User: The target is an Hpt domain-containing protein from Rhodospirillales: MSIGKHDDGKDDEREEGGHMARMMAKAEAAVADLAKGYTAWASADVEKCAVHLAAARAAGGDGRTEHARDIHTVAHNIKGQGSSFGYPLMTRLGQSLCQLTRRKSFFSDADLDLAQAHVDAMRLVLAKEIRGDGGELGQKLGDRLEEKVRAALEAG

The starting design is an 84-residue minibinder: GMRAQFDQLMRDFQALFPEFLATLAAKGEDPGSQSARDLFEVFLVYRRELLKAIRRGSVRRFQKAKRYLQSLMRLIRKALKAMQ

Predicted structure:
């Protein structure tokens, strides 16, 4: 007679772990749903970056530095928020834009074009509601932009 | 021990979740929505697993459930900060 041997085995522990993982996925979905306002907040931030980019282009020369500083501030906010709302790709893109705009004394046309590419990528992520790391396409996009930023910082 | 850690985790969640719901309400979201209830249900599942681990004396099971509850609280905390 096997008394008391029913629920303390390996199968029970595997089932508990699987259930807890499914519950975490449920929580992530619930936060994403409750935070539907995120895409509106993030879109407004992305468009602030776009406004500063246009102003930087128009200003030229040393006038670009003030606008780049403003873009950096907004990008830092995007970096800090995306992962919390199921958009880690937005966090990644925000980080990359932060690196590009941090404490540069001069911004070339190429720098502004690269910042614009980040804005365009973020617009796409939000418009298409690309959650998570964005899959193969999102990974390639992030990789390419980060590589270009790295090269730009090394040249500068 | 496990009981002291459990008590601290409960205090941490009780400080966090009402503030999260209040912030949602301030943003015009429904703090009584199914998604808000789902978050609380997930908490209850992890709370139950922690209590089961304590009754069984299983540190290993306790640490696993603790990691999940901490992940839940991190998710909620990041969302809260982002809304402020």

Where do they meet?

Expert: Binder helices 2 and 3 cover a hydrophobic strip from target Met20 to Leu34. Target Asp12, Glu13 and Glu16 make one end acidic, while Trp41 and Phe85 lie at the other. All structures and effects of changes are computed predictions, not measurements. Each variant builds on the best design so far, the template.

User: Would Phe20→Trp + Lys78→His be a step backward?

Expert: Yes, predicted binding worsens. Binder Trp20 still meets target Leu34, but His78 loses a backbone hydrogen bond to target Ser84, which may contribute.

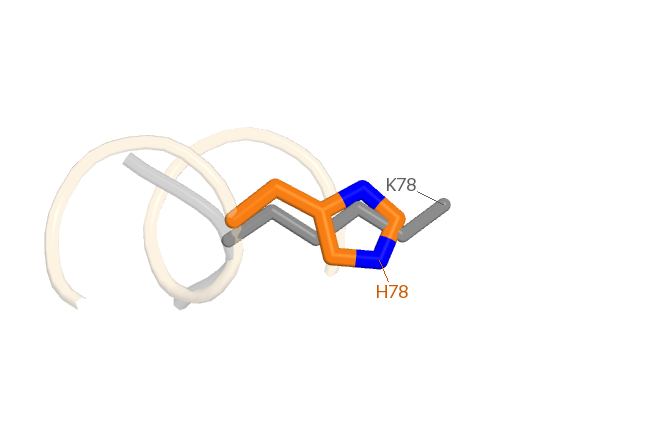
Lys78→His, with the old binder overlaid on the new pose (old side chain gray, new orange); target residues, blue elsewhere, are too distant to draw. The close-ups each come from a single predicted structure, whose polar contacts are dashed; some don't hold up in repeat predictions, and the text doesn't count them.

User: Does Tyr46→Phe + Ala79→Phe still hold the target as well?

Expert: Yes, and far better in the prediction, so it becomes the template. Binder Phe46 gives up hydrogen bonds to the target backbone but nestles against target Met20, Met23 and Met24. Where Ala79 reaches only target Phe85, Phe79 adds target Val31, Leu34, Ala35 and Trp41. Filling that hydrophobic hollow probably helps, though neither change is isolated.

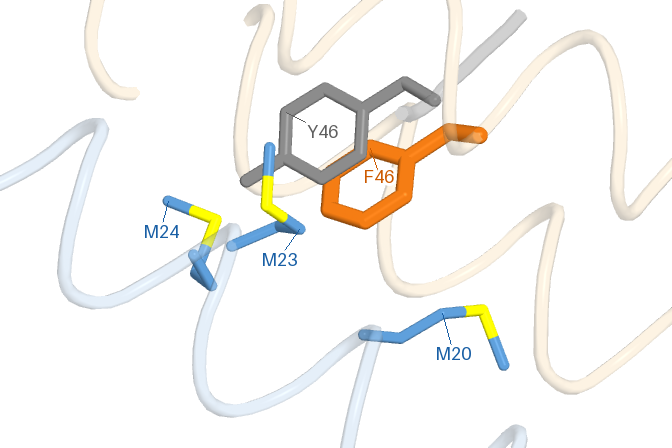
Tyr46→Phe with target Met20, Met23 and Met24.

User: Is Lys27→Trp + Phe46→Trp going to bind worse?

Expert: Yes, it is predicted to be far worse. Both positions keep their partners, but binder Glu41 loses target Met23 and binder Tyr68 loses target Ala21. The larger rings may disturb the fit.

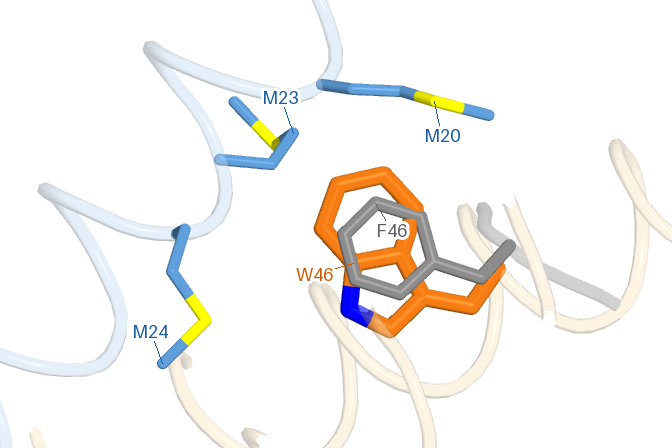
Phe46→Trp with target Met20, Met23 and Met24.

User: Would swapping the template for Leu24→Phe + Lys27→Ile + Arg56→Asp + Arg60→Tyr improve our hit?

Expert: No, it is a predicted setback. Binder positions 24 and 27 keep their partners, but the arginines' salt bridges to target Asp12, Glu13 and Glu16 disappear. Aspartate probably suits that acidic patch poorly.

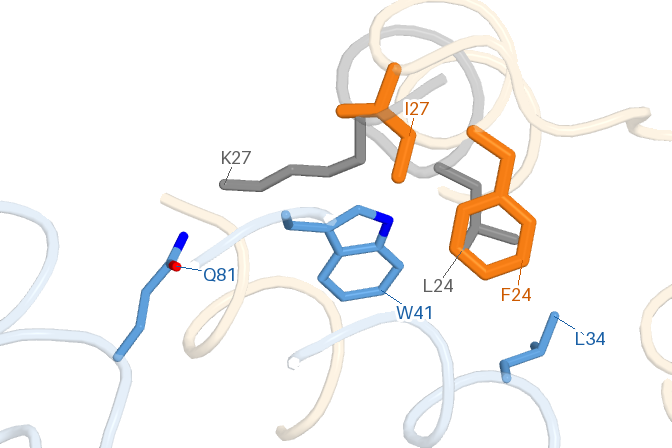
Lys27→Ile + Leu24→Phe with target Leu34, Trp41 and Gln81.

User: Is Lys27→Trp + Phe46→Trp + Arg61→Asn + Phe79→Glu predicted to be the better binder?

Expert: No, far worse, with no reliable pose to inspect. The tryptophan pair is already unfavorable, and Glu79 would put a charge in the target's hydrophobic hollow.

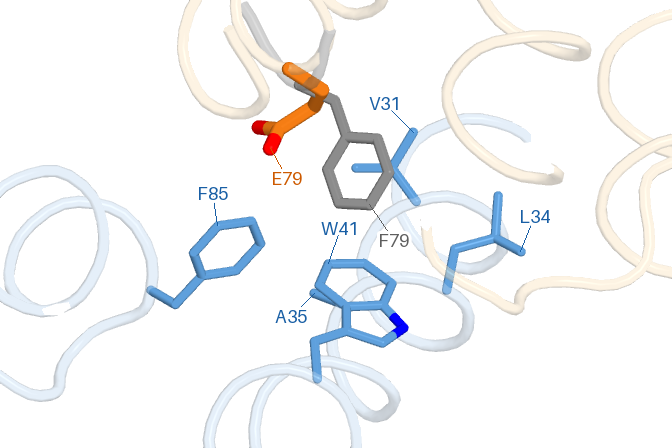
Phe79→Glu, overlaid on the earlier pose, with target Val31, Leu34 and Phe85.

User: Would Tyr68→Met + Ser71→Val be a step backward?

Expert: No, the prediction is more like standing still, and the template stays. Both new side chains keep contact with target Met24, and losing target Ala21 from binder position 68 seems tolerable.

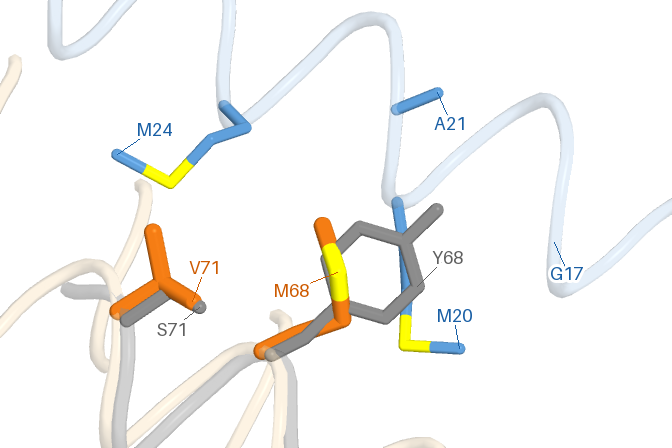
Tyr68→Met + Ser71→Val with target Met20, Ala21 and Met24.

User: Does Val42→Met + Phe46→Trp + Glu49→Met + Phe79→Val hold on as well as before?

Expert: No, its predicted hold is much weaker. Its placement is too uncertain to assign contacts, but valine may underfill the space that binder Phe79 occupies, and Trp46 may crowd its site.

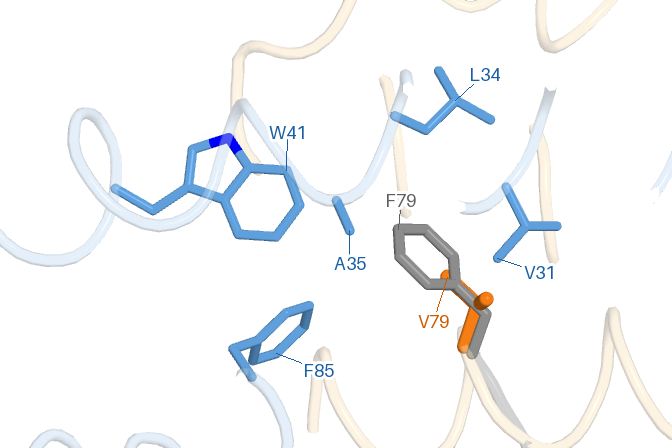
Phe79→Val, overlaid on the earlier pose, with target Val31, Leu34 and Phe85.

User: Is Gly1→Ser + Gln14→Gly + Ala36→Val + Glu41→Lys going to bind worse?

Expert: No, it is predicted to bind better, and all four changes enter the template. Binder Val36 gains a hydrophobic contact with target Leu34, a plausible benefit, although binder Leu24 loses that partner. Lys41 forfeits a salt bridge to target Lys26 and only grazes target Met23. Binder positions 1 and 14 make no lasting contact, so the interface only partly explains the gain.

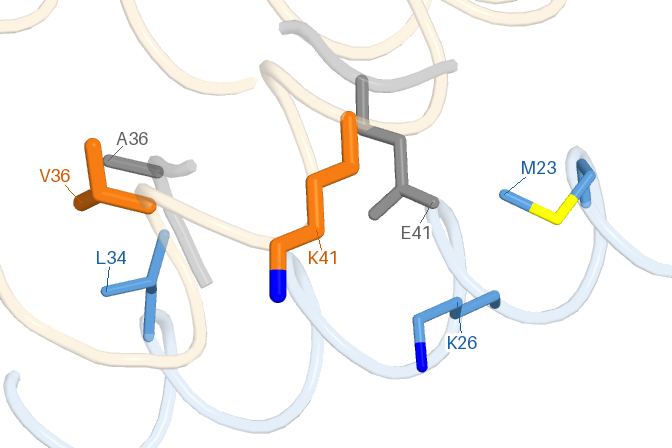
Glu41→Lys + Ala36→Val with target Met23, Lys26 and Leu34.

User: Would switching to Leu39→Met + Phe79→Tyr improve our hit?

Expert: No, it is a large predicted setback. Binder Met39 keeps leucine's partners, but Tyr79 loses target Ala35 and Phe85. The added hydroxyl probably fits badly in these nonpolar surroundings.

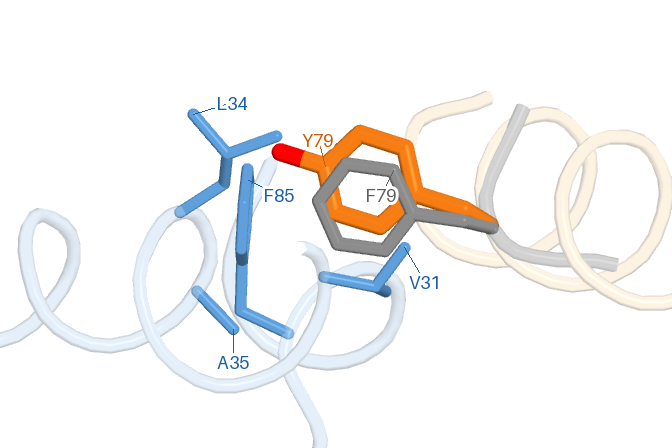
Phe79→Tyr, with the old binder overlaid on the new pose, beside target Val31, Leu34, Ala35 and Phe85.

User: Is Leu39→Met + Arg61→Lys + Ser71→Met + Leu75→Phe predicted to bind better?

Expert: No, worse. Binder positions 39 and 75 both lose target Ala27. Lys61 keeps the salt bridge to target Glu16 but lacks arginine's contacts with target Gly9 and Glu13. Either loss could matter.

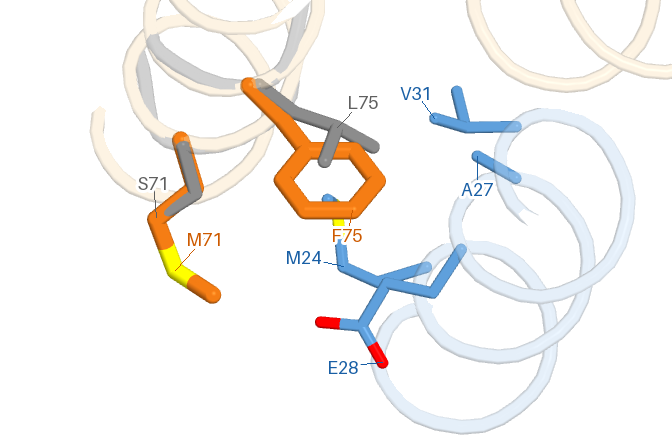
Leu75→Phe + Ser71→Met with target Met24, Ala27, Glu28 and Val31.

User: Would Phe20→Tyr + Ala82→Gln be a step backward?

Expert: Yes, predicted binding worsens sharply. Binder position 20 still just brushes target Leu34, while Gln82 keeps target Phe85 and adds Ser84. These contacts do not explain the drop.

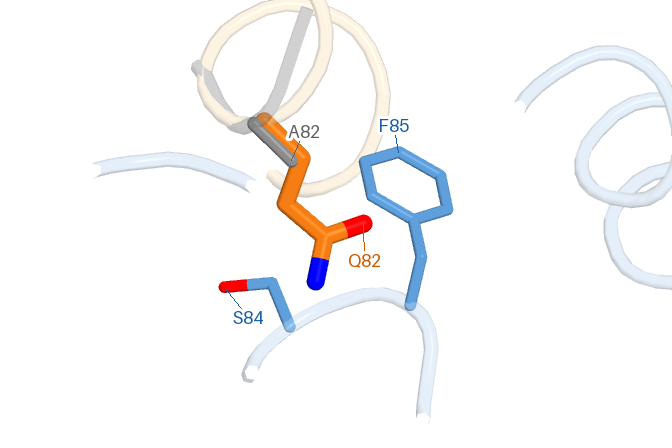
Ala82→Gln with target Ser84 and Phe85.

User: Does Lys41→Arg + Phe46→Ile + Arg48→Leu + Phe79→Asp hold the target as well?

Expert: No, it is expected to hold far less well, and no dependable pose emerges. Two interface rings are gone, and burying the charge of binder Asp79 would probably be costly.

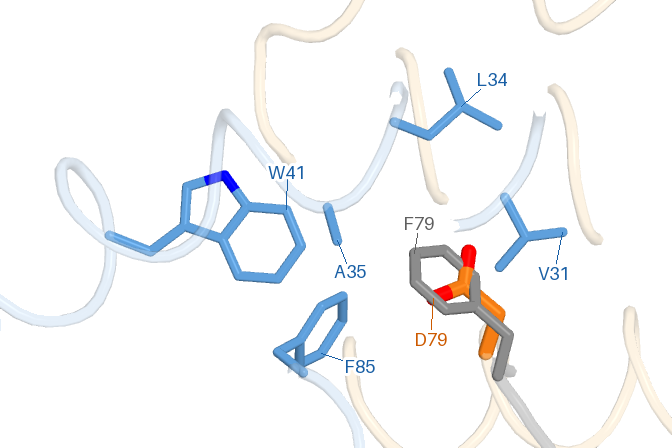
Phe79→Asp with target Val31, Leu34 and Phe85.

User: Is Val45→Phe + Phe46→Tyr + Ser58→Asp + Arg61→Lys going to bind worse?

Expert: No, predicted binding is about equal, so the template stays. Binder Phe45 adds target His19 and Met20, and Tyr46 regains its hydrogen bonds to the target backbone. These gains may offset losses that include the salt bridges from binder Lys52 and Arg56 to target Glu16.

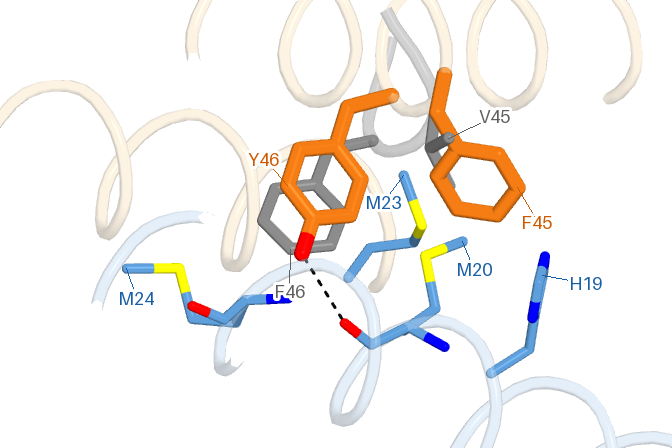
Phe46→Tyr + Val45→Phe with target His19, Met20, Met23 and Met24.

User: Would adopting Lys27→Arg + Ser35→Pro improve our hit?

Expert: No, the prediction is a setback. Binder Arg27 gains polar links to target Asp45 and Gln81, but Pro35 loses serine's hydrogen bond to target Asp33. Proline may also strain binder helix 2.

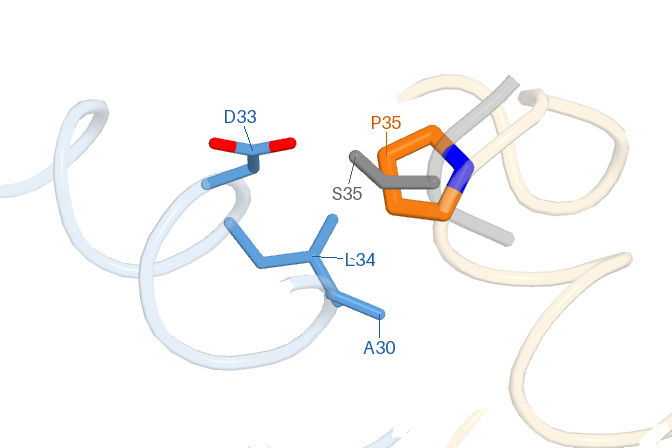
Ser35→Pro with target Ala30, Asp33 and Leu34.

User: Is Glu29→Gln + Leu39→Arg + Phe46→Ile + Ser58→Arg predicted to be the better binder?

Expert: No, far worse, and its placement is uncertain. One possible cause is charged arginine replacing binder Leu39, which rests on nonpolar target Ala27, Ala30 and Val31.

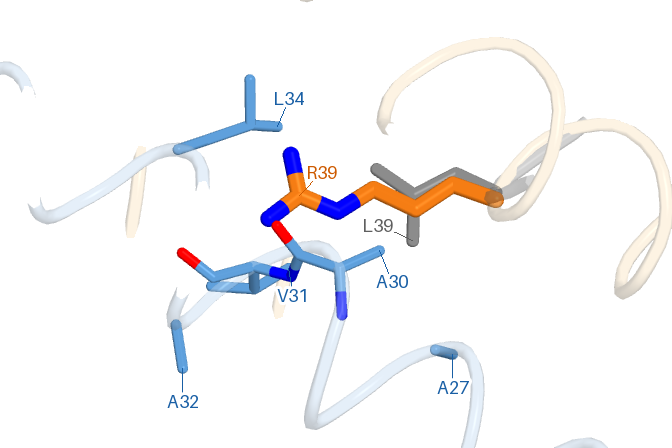
Leu39→Arg, overlaid on the earlier pose, with target Ala27, Ala30 and Val31.

User: Would Glu29→Val + Val36→Leu + Arg56→Lys + Tyr68→Met be a step backward?

Expert: No, predicted binding holds level, and the template is kept. The changes remove a hydrogen bond to target Trp41 and a salt bridge to target Glu16. New packing of binder Phe20 and Leu24 against target Leu34 may compensate.

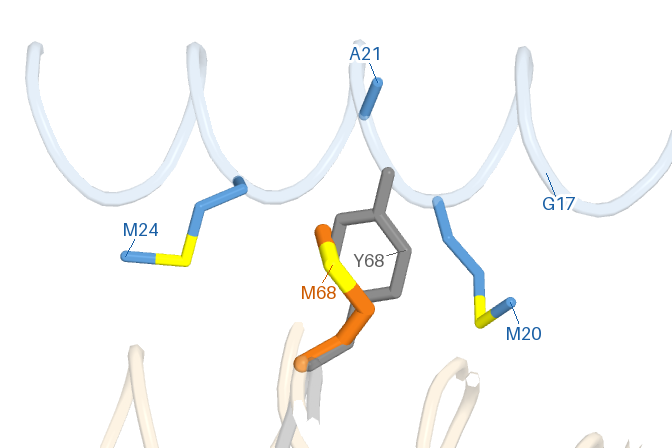
Tyr68→Met with target Met20, Ala21 and Met24.

User: Does Glu29→Val + Val42→Trp hold on as well as before?

Expert: No, its modelled hold is weaker. Binder Val29 loses the hydrogen bond to target Trp41. Trp42 keeps valine's partners, but neighboring binder Asp38 and Val45 lose packing contacts, which suggests crowding.

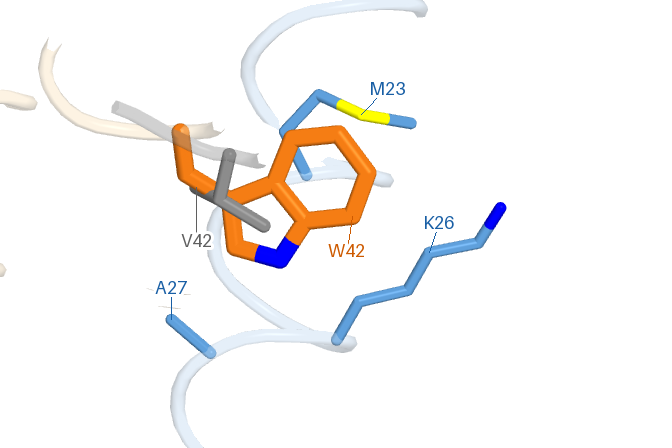
Val42→Trp with target Met23, Lys26 and Ala27.

User: Is Phe20→Ile + Leu39→Phe + Phe46→Asn + Arg56→Lys going to bind worse?

Expert: Yes, far worse by prediction. Binder Phe39 adds target Leu34, but small, polar Asn46 nearly abandons the target methionines, and binder positions 56 and 61 lose their salt bridges to target Glu16. Both losses probably count.

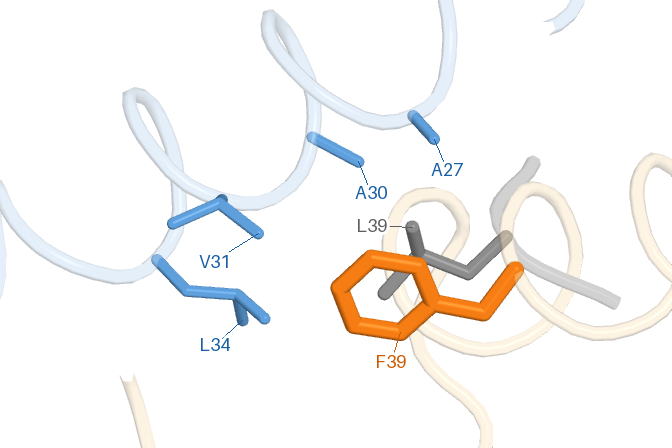
Leu39→Phe with target Ala27, Ala30, Val31 and Leu34.

User: Would swapping the template for Val42→Leu + Phe46→Leu improve our hit?

Expert: No, it is a computed setback. Binder Leu42 trades target Lys26 and Ala27 for Met24, while Leu46 retains only target Met20. Leucine seems unable to span the methionines as the ring does, and binder Lys52 and Arg56 also lose their salt bridges.

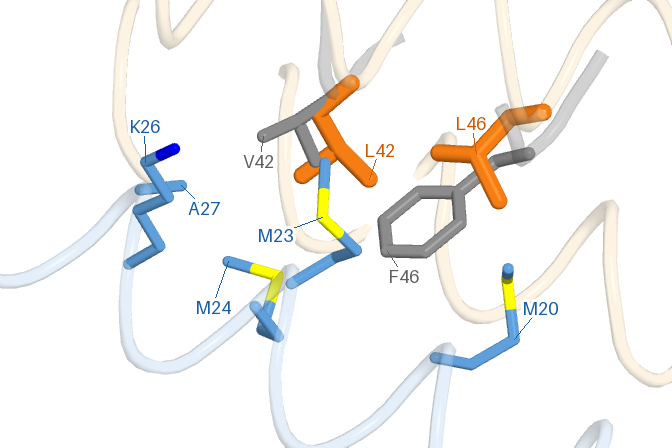
Val42→Leu + Phe46→Leu with target Met20, Met23, Met24, Lys26 and Ala27.

User: Which design is best overall?

Expert: The one carrying Gly1→Ser + Gln14→Gly + Ala36→Val + Glu41→Lys + Tyr46→Phe + Ala79→Phe. It is predicted to bind far better than the start, with a confidently modelled interface.

Its sequence is: SMRAQFDQLMRDFGALFPEFLATLAAKGEDPGSQSVRDLFKVFLVFRRELLKAIRRGSVRRFQKAKRYLQSLMRLIRKFLKAMQ

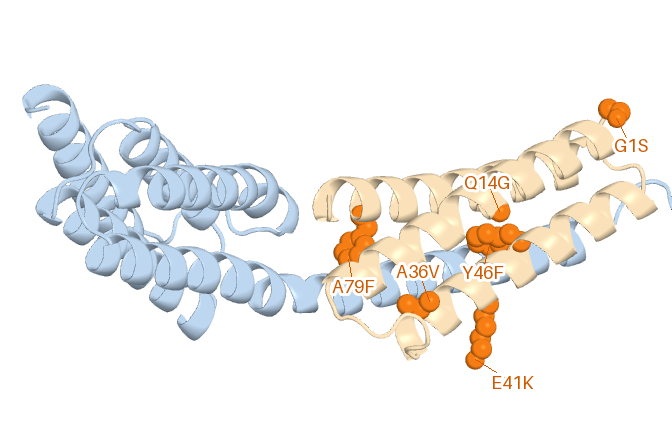
The final complex, with the target pale blue, the binder pale orange and side chains that differ from the start as orange spheres.

User: What does this target want from a binder?

Expert: The predictions favor a closely fitted hydrophobic face, though grouped changes leave individual roles inferred. Binder Phe79 fills the hollow by target Val31, Leu34 and Phe85, while Phe46, or possibly tyrosine, covers the target methionines. Aliphatic binder Val36, Leu39, Val42 and Leu75 complete the face. At its edges, the predictions favor binder Ser35 for hydrogen bonding, and positive Lys52, Arg56, Arg60 and Arg61 opposite the target's acidic patch.

Binder positions 68 and 71 appear more forgiving. The predictions disfavor variants with charge at binder 39 or 79, tyrosine or valine at 79, tryptophan at 42 or 46, a nonaromatic residue at 46, or proline at 35.